Q: Which surface of the target does this binder cover? The target is the bacterial CRISPR-associated exonuclease Cas4, and the binder is a 76-residue minibinder.

Target: MDMKVTGTLMQSYTICKRQVWLMAHQIIPDQEHPFIEMGRIIDDNSYDRDKKKLHFENVVIDLVRSDKDNFLVGEVKKSSKAEKSAKMQLLFYLYRLKQSGIIAKGQLFFPEERKRINVELTETNEKEILNAINEITDIIDREKAPDFVKIPYCKNCGYREFCMS

Starting binder: ESKAVKKLKKIWNNLLGKPDPEATEYKKGDFTYVTLESPVTKKDENGNPVKAKRILKAKYDKNDKILKKTIKLKEQ

A model of the two together, with the target as the first chain:
Amino acid sequence: MDMKVTGTLMQSYTICKRQVWLMAHQIIPDQEHPFIEMGRIIDDNSYDRDKKKLHFENVVIDLVRSDKDNFLVGEVKKSSKAEKSAKMQLLFYLYRLKQSGIIAKGQLFFPEERKRINVELTETNEKEILNAINEITDIIDREKAPDFVKIPYCKNCGYREFCMS
Amino acid sequence: ESKAVKKLKKIWNNLLGKPDPEATEYKKGDFTYVTLESPVTKKDENGNPVKAKRILKAKYDKNDKILKKTIKLKEQ
């Protein structure tokens, strides 16, 4: 139904709508910078050997099971400034688990700051996730890409030089 | 104009909404490669103008299906 929406696109949606369109249409930055090339290699080769972990640019998400509970733990690679993006991504996977009949609790972990934040689906944030899924679907289905809007993230974006030209 | 070039130009227009880019096309083995480019002026770290090109490339299989699309900015 909305299987076009991925955790990677949800992450991009929290950052830049134009990036969502570019990624969904499989338009890749062709840059000779090692950082950008390493990012693509990591996405293809970043699976943990136990295959329970999902590796993204900003966060590593792991499903932890105990006797009675399921926990979805997101380890944020950067500072808590990425909290909003990581929270939306974790909520997206909690929502996907709920649709599959699996109830889980969530936690974000910021190892450098030794900070933990509990994340659970609520009526309010579930509506926010559904709205984001609908907006991402609309962006993907549009013929034309969203207009460029300069934001602070652009200096770290692989599309930076193309968009800012 | 080949079908391959026309197909990529539609993507170019949907991405940039810009005038028709210059197109080049070549074949290597069973693959077709199309490059679209258009000149632009950007600014360097000091605010000075630098000439560059916006570039959209695509690789096609023998059945004219796009296998890969890339974009970049190339300074002159």

A: It covers a hydrophobic patch around target W21, L22, I27, Y159 and F162, bordered by acidic D30, E143, D147 and E161. Binder L15 and I71 rest on the patch, and binder strand 4 pairs with the backbone of target I28 and D30. All structures and binding shifts here are computed, with none confirmed by measurement.

Q: Judge the variant with K to L at position 72 and L to F at 73: does predicted binding drop?

A: Yes, it drops. Both residues keep their target partners, and a new salt bridge joins binder K42 to target E161, so the contacts leave the decline unexplained.

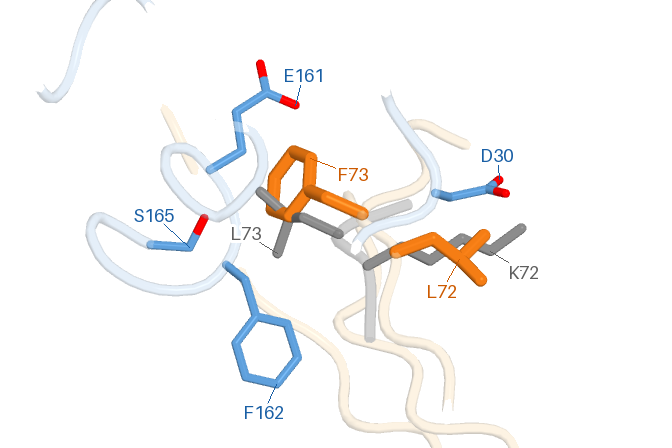
Binder positions 72 (K to L) and 73 (L to F), old side chains gray and new orange, with target D30, E161 and S165 in blue. Only one of the repeated predictions is pictured each time, with dashes for its possible hydrogen bonds; only those that persist from model to model count as bonds in the text.

Q: Is the interaction likely to be reinforced by R to K at position 54 and L to V at 73?

A: Yes, likely reinforced, and this becomes the working design. Binder K54 hydrogen-bonds to the backbone of target F162 as well as S165, while V73 trades target S165 for F162. The K42 bridge appears here too, so it alone is unlikely to explain the gain.

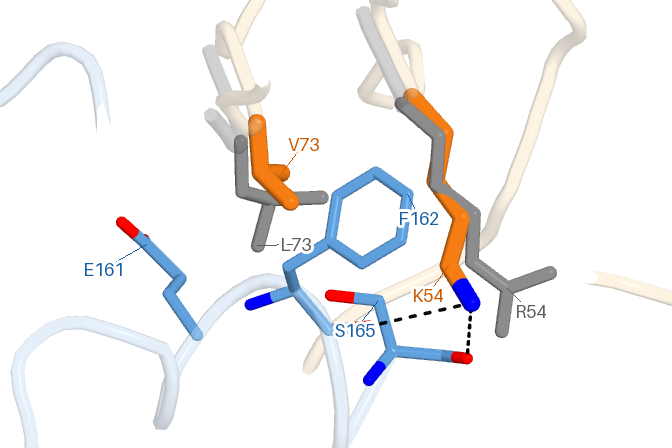
R to K at 54 and L to V at 73, beside target E161, F162 and S165.

Q: Do L to V at position 15 and I to R at 71 favour or disfavour predicted binding?

A: They strongly disfavour it, and no reliable pose emerges. Both original residues touch target F162 and its hydrophobic neighbours, so shortening one and charging the other plausibly spoils the interface core.

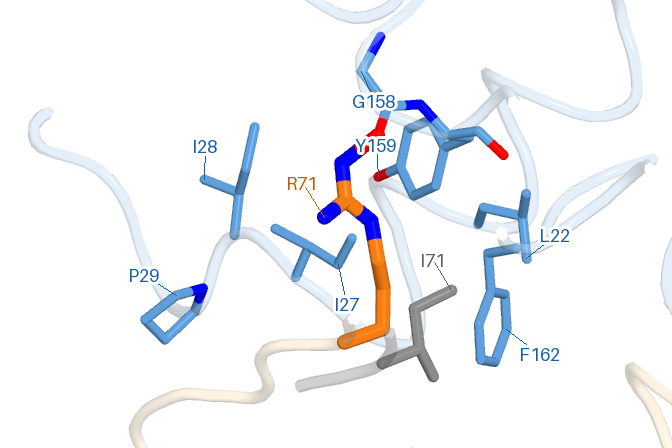
I to R at 71, among target I27, Y159 and F162.

Q: Are V to A at position 40 and P to Q at 49 bad news?

A: No, good news: predicted binding rises, and both carry forward. Binder A40 still touches target S165, which binder V73 now reaches too. Position 49 has no lasting target contact either way, and neither change can be credited alone.

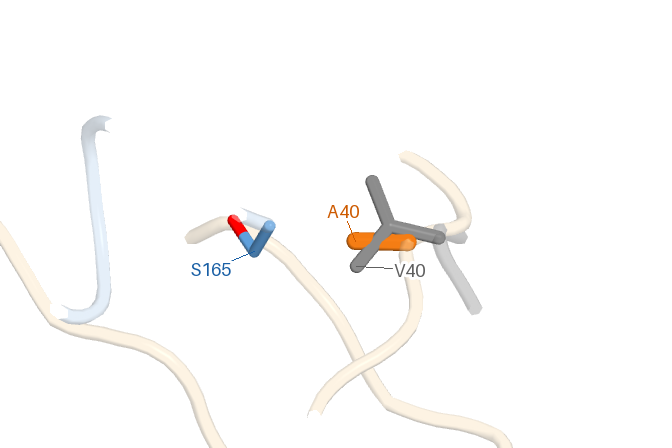
V to A at 40, beside target S165.

Q: Would you expect K to N at position 10 and K to Y at 54 to loosen the hold?

A: Yes, the modelled hold loosens greatly, with no dependable pose. Asparagine cannot keep binder K10's salt bridge to target E143, and tyrosine may fit poorly where K54 meets target F162.

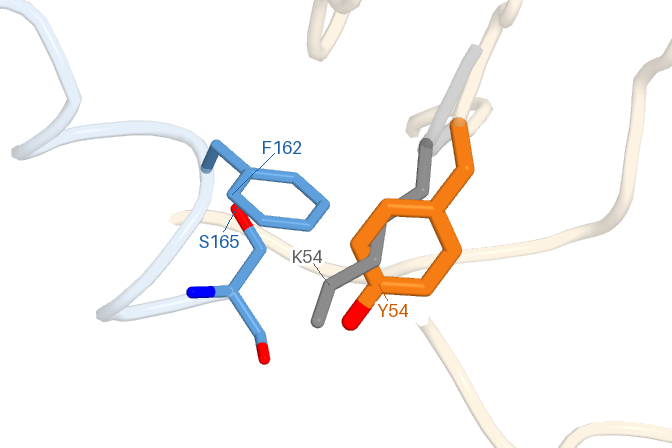
K to Y at 54, near target F162 and S165.

Q: Judge K to R at position 69 with I to L at 71: does predicted binding drop?

A: Yes, it drops. The old contacts survive and binder R69 adds a backbone bond to target Q26, but the binder shifts. The patch may prefer isoleucine's shape, though arginine could equally be responsible.

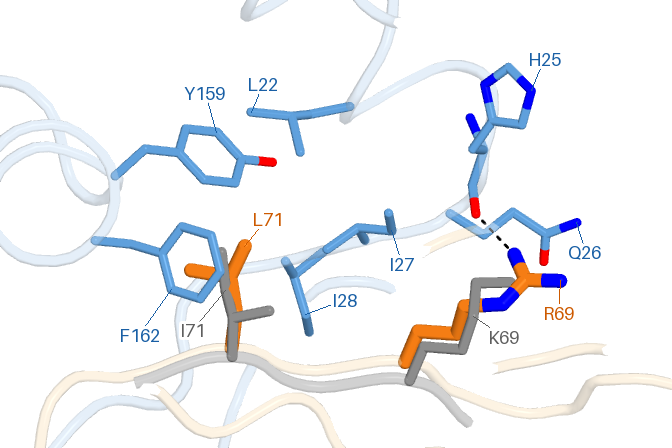
K to R at 69 and I to L at 71, with target H25, I27, Y159 and F162.

Q: Are K to E at position 54 and K to I at 69 likely to reinforce the interaction?

A: No, likely badly undermined, with the binder's placement uncertain. The lysines hydrogen-bond to the target backbone at F162 and H25, and neither replacement side chain can donate such a bond.

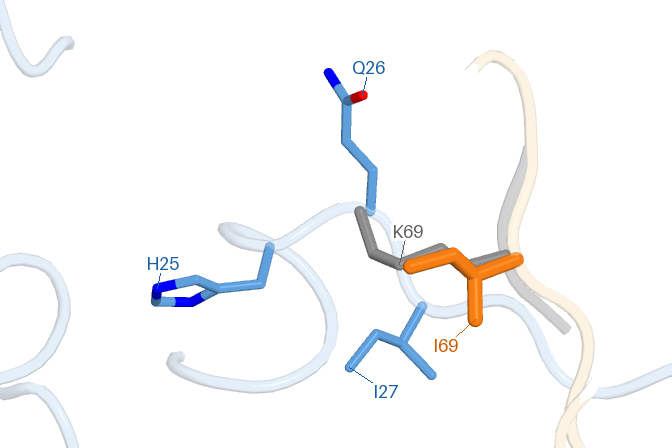
K to I at 69, overlaid on the earlier pose, near target H25, Q26 and I27.

Q: Comment on whether I to H at position 11 and A to E at 40 favour predicted binding.

A: They heavily disfavour it, leaving no trustworthy pose. Binder I11 only grazes target I27, so histidine might instead disturb the binder's fold. Glutamate may crowd target S165, where alanine fits.

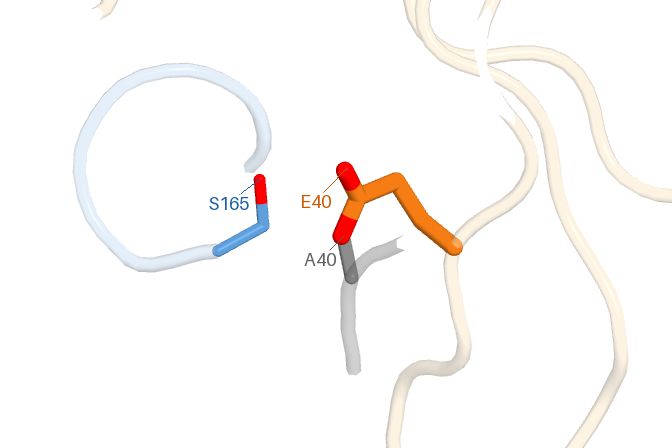
A to E at 40, next to target S165.

Q: Is N to Y at position 14, with V to H at 73, bad news?

A: Yes, predicted binding suffers severely, and the pose is unresolved. Binder N14 hydrogen-bonds to the backbone of target E143 and A145, while V73 nestles against target E161, F162 and S165. Rings may be too bulky in either place.

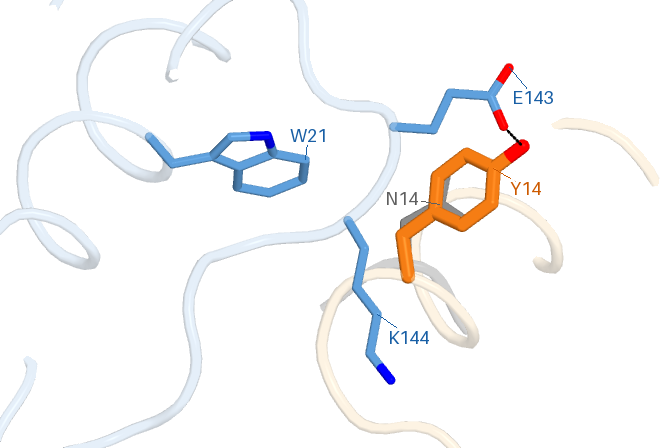
N to Y at 14, by target W21, E143 and K144.

Q: Would you expect K to S at position 69 and K to W at 72 to loosen the hold?

A: Yes, it is predicted to loosen sharply. Binder S69 keeps the backbone pairing with target I28 but loses H25 and I27. Binder W72 still touches target D30, without lysine's salt bridge.

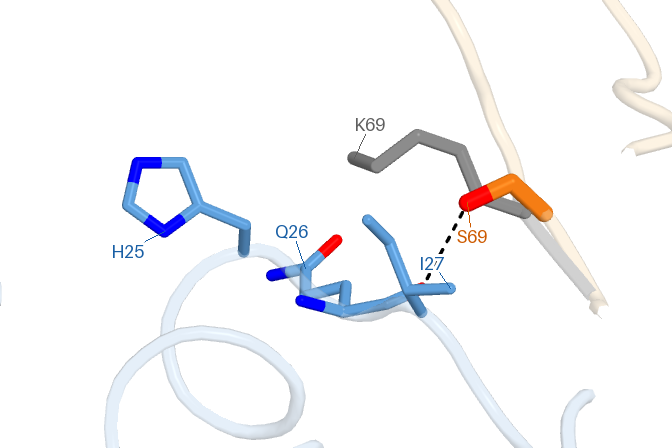
K to S at 69, with the old binder overlaid on the new pose, near target H25, Q26 and I27.

Q: Judge T to I at position 41 with K to H at 54: does computed binding drop?

A: Yes, it drops. Position 41 only brushes the target either way, while binder H54 loses the backbone bond to target F162, perhaps lacking lysine's reach. Binder K10 and A40 also lose their contacts.

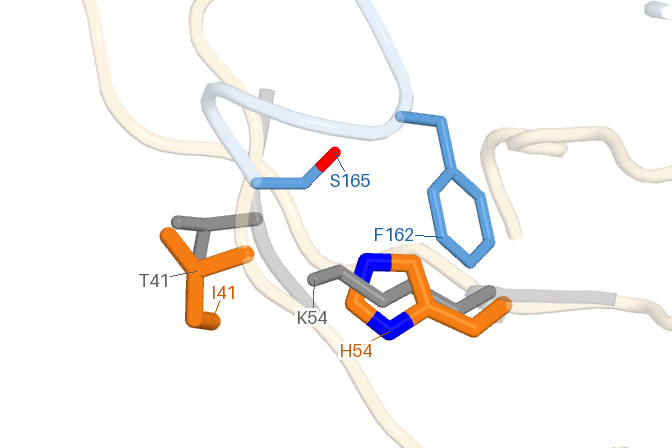
T to I at 41 and K to H at 54, with target F162 and S165.

Q: Is the interaction likely to be reinforced by L to K at position 16 and V to A at 73?

A: Yes, likely reinforced, and both join the working design. Binder residue 16 leaves target F162 to touch K144, hydrogen-bond to the A145 backbone and form a salt bridge with D147. Binder W12 now meets F162, while A73 retains only target E161. These gains apparently outweigh the loss of hydrogen bonds from binder N14 and K54, and of L15's contact with target L22.

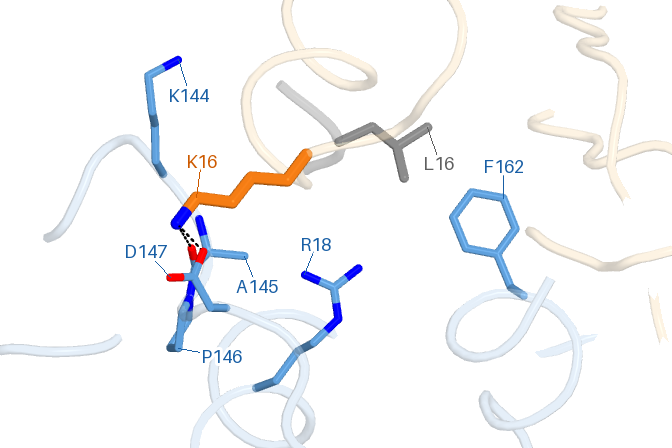
L to K at 16, among target K144, A145, D147 and F162.

Q: Do A to N at position 40 and A to D at 73 favour or disfavour predicted binding?

A: They strongly disfavour it, despite regained hydrogen bonds elsewhere. Binder N40 merely skims target S165, where alanine sat snugly, and D73 puts a negative charge against target E161, probably causing repulsion.

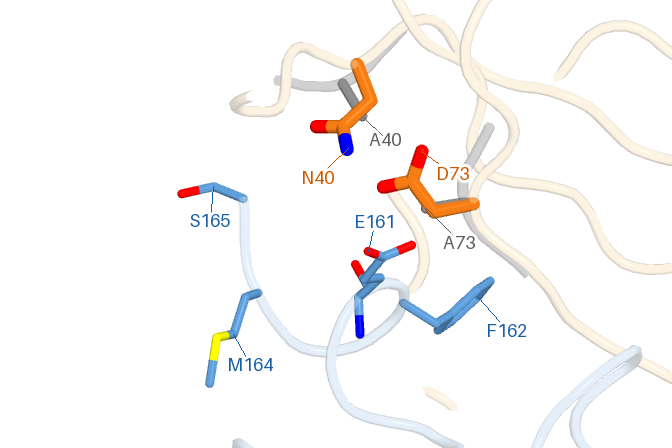
A to N at 40 and A to D at 73, near target E161, M164 and S165.

Q: Are L to K at position 15 and A to L at 73 bad news?

A: Yes, predicted binding suffers greatly, with no clear pose. The starting binder docks with L73, so suspicion falls on placing a charge where binder L15 meets target W21 and F162.

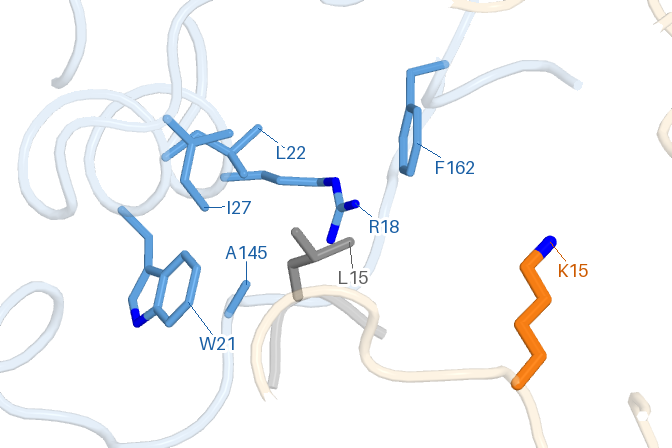
L to K at 15, overlaid on the earlier pose, among target W21, L22 and F162.

Q: Would you expect K to L at position 16 and K to R at 54 to loosen the hold?

A: Yes, the modelled hold loosens. Binder L16 returns to target F162, giving up K144, A145 and D147, while binder W12 and R54 no longer lie against F162. The lost salt bridge plausibly contributes.

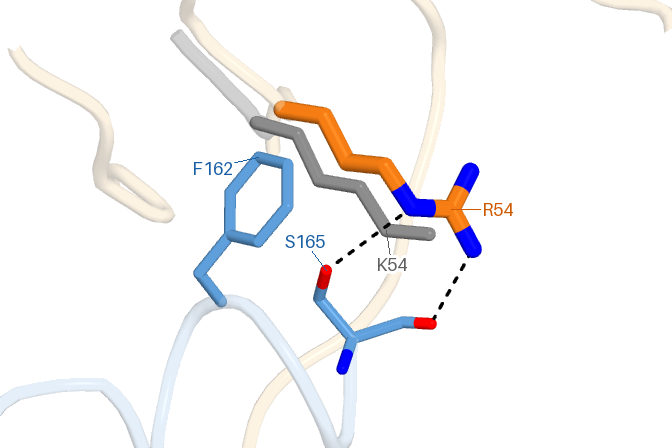
K to R at 54, beside target F162 and S165.

Q: Judge K to A at position 69 with K to R at 72: does predicted binding drop?

A: Yes, steeply. Binder R72 gains a salt bridge with target D30, but A69 loses the hydrogen bond to the target H25 backbone. Serine loses it too, suggesting that this bond matters.

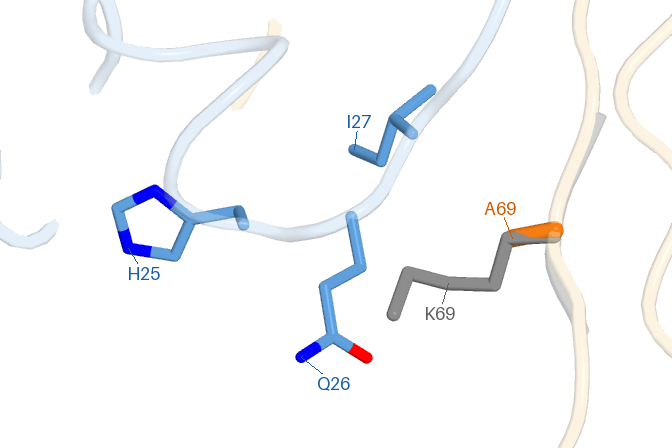
K to A at 69, by target H25, Q26 and I27.

Q: Are N to P at position 13 and A to V at 73 likely to reinforce the interaction?

A: No, likely severely undermined, with no settled pose. Binder N13 hardly reaches target K144, but proline could distort the helix carrying binder N14 and L15. Valine seems less suspect, since it sits against target E161 in earlier working designs.

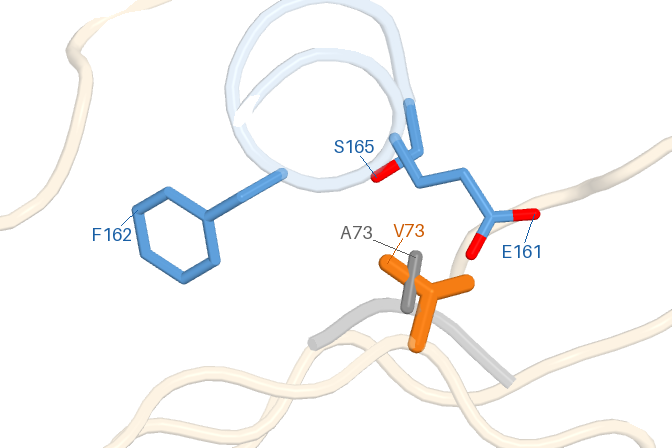
A to V at 73, near target E161, F162 and S165.

Q: Which design comes out best overall?

A: The one carrying K16, A40, Q49, K54 and A73. It is predicted to bind far better than the start, with a confidently modelled interface.

Final binder: ESKAVKKLKKIWNNLKGKPDPEATEYKKGDFTYVTLESPATKKDENGNQVKAKKILKAKYDKNDKILKKTIKAKEQ

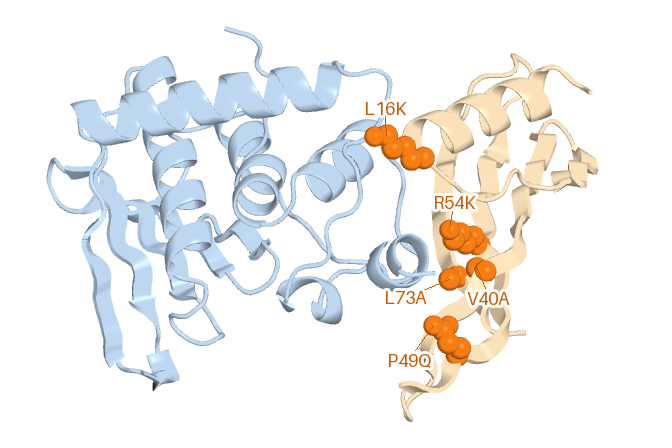
The final complex, with target pale blue, binder pale orange and side chains differing from the start as orange spheres.

Q: What does this target want from a binder?

A: Because changes come in pairs, each position's preference is an inference. The predictions favour hydrophobic binder L15 and I71, joined by W12, around target F162, with strand 4 paired to the target backbone. Around that core they favour binder N14 beside target W21 and E143, and lysines: K16 at target D147, K42 at E161, K54 at the S165 backbone and K69 at the H25 backbone. Small side chains suit binder positions 40 and 73. The predictions argue against charges at 15 or 71, acids at 40, 54 or 73, rings at 14, 54 or 73, replacing K69, and proline in the contacting helix.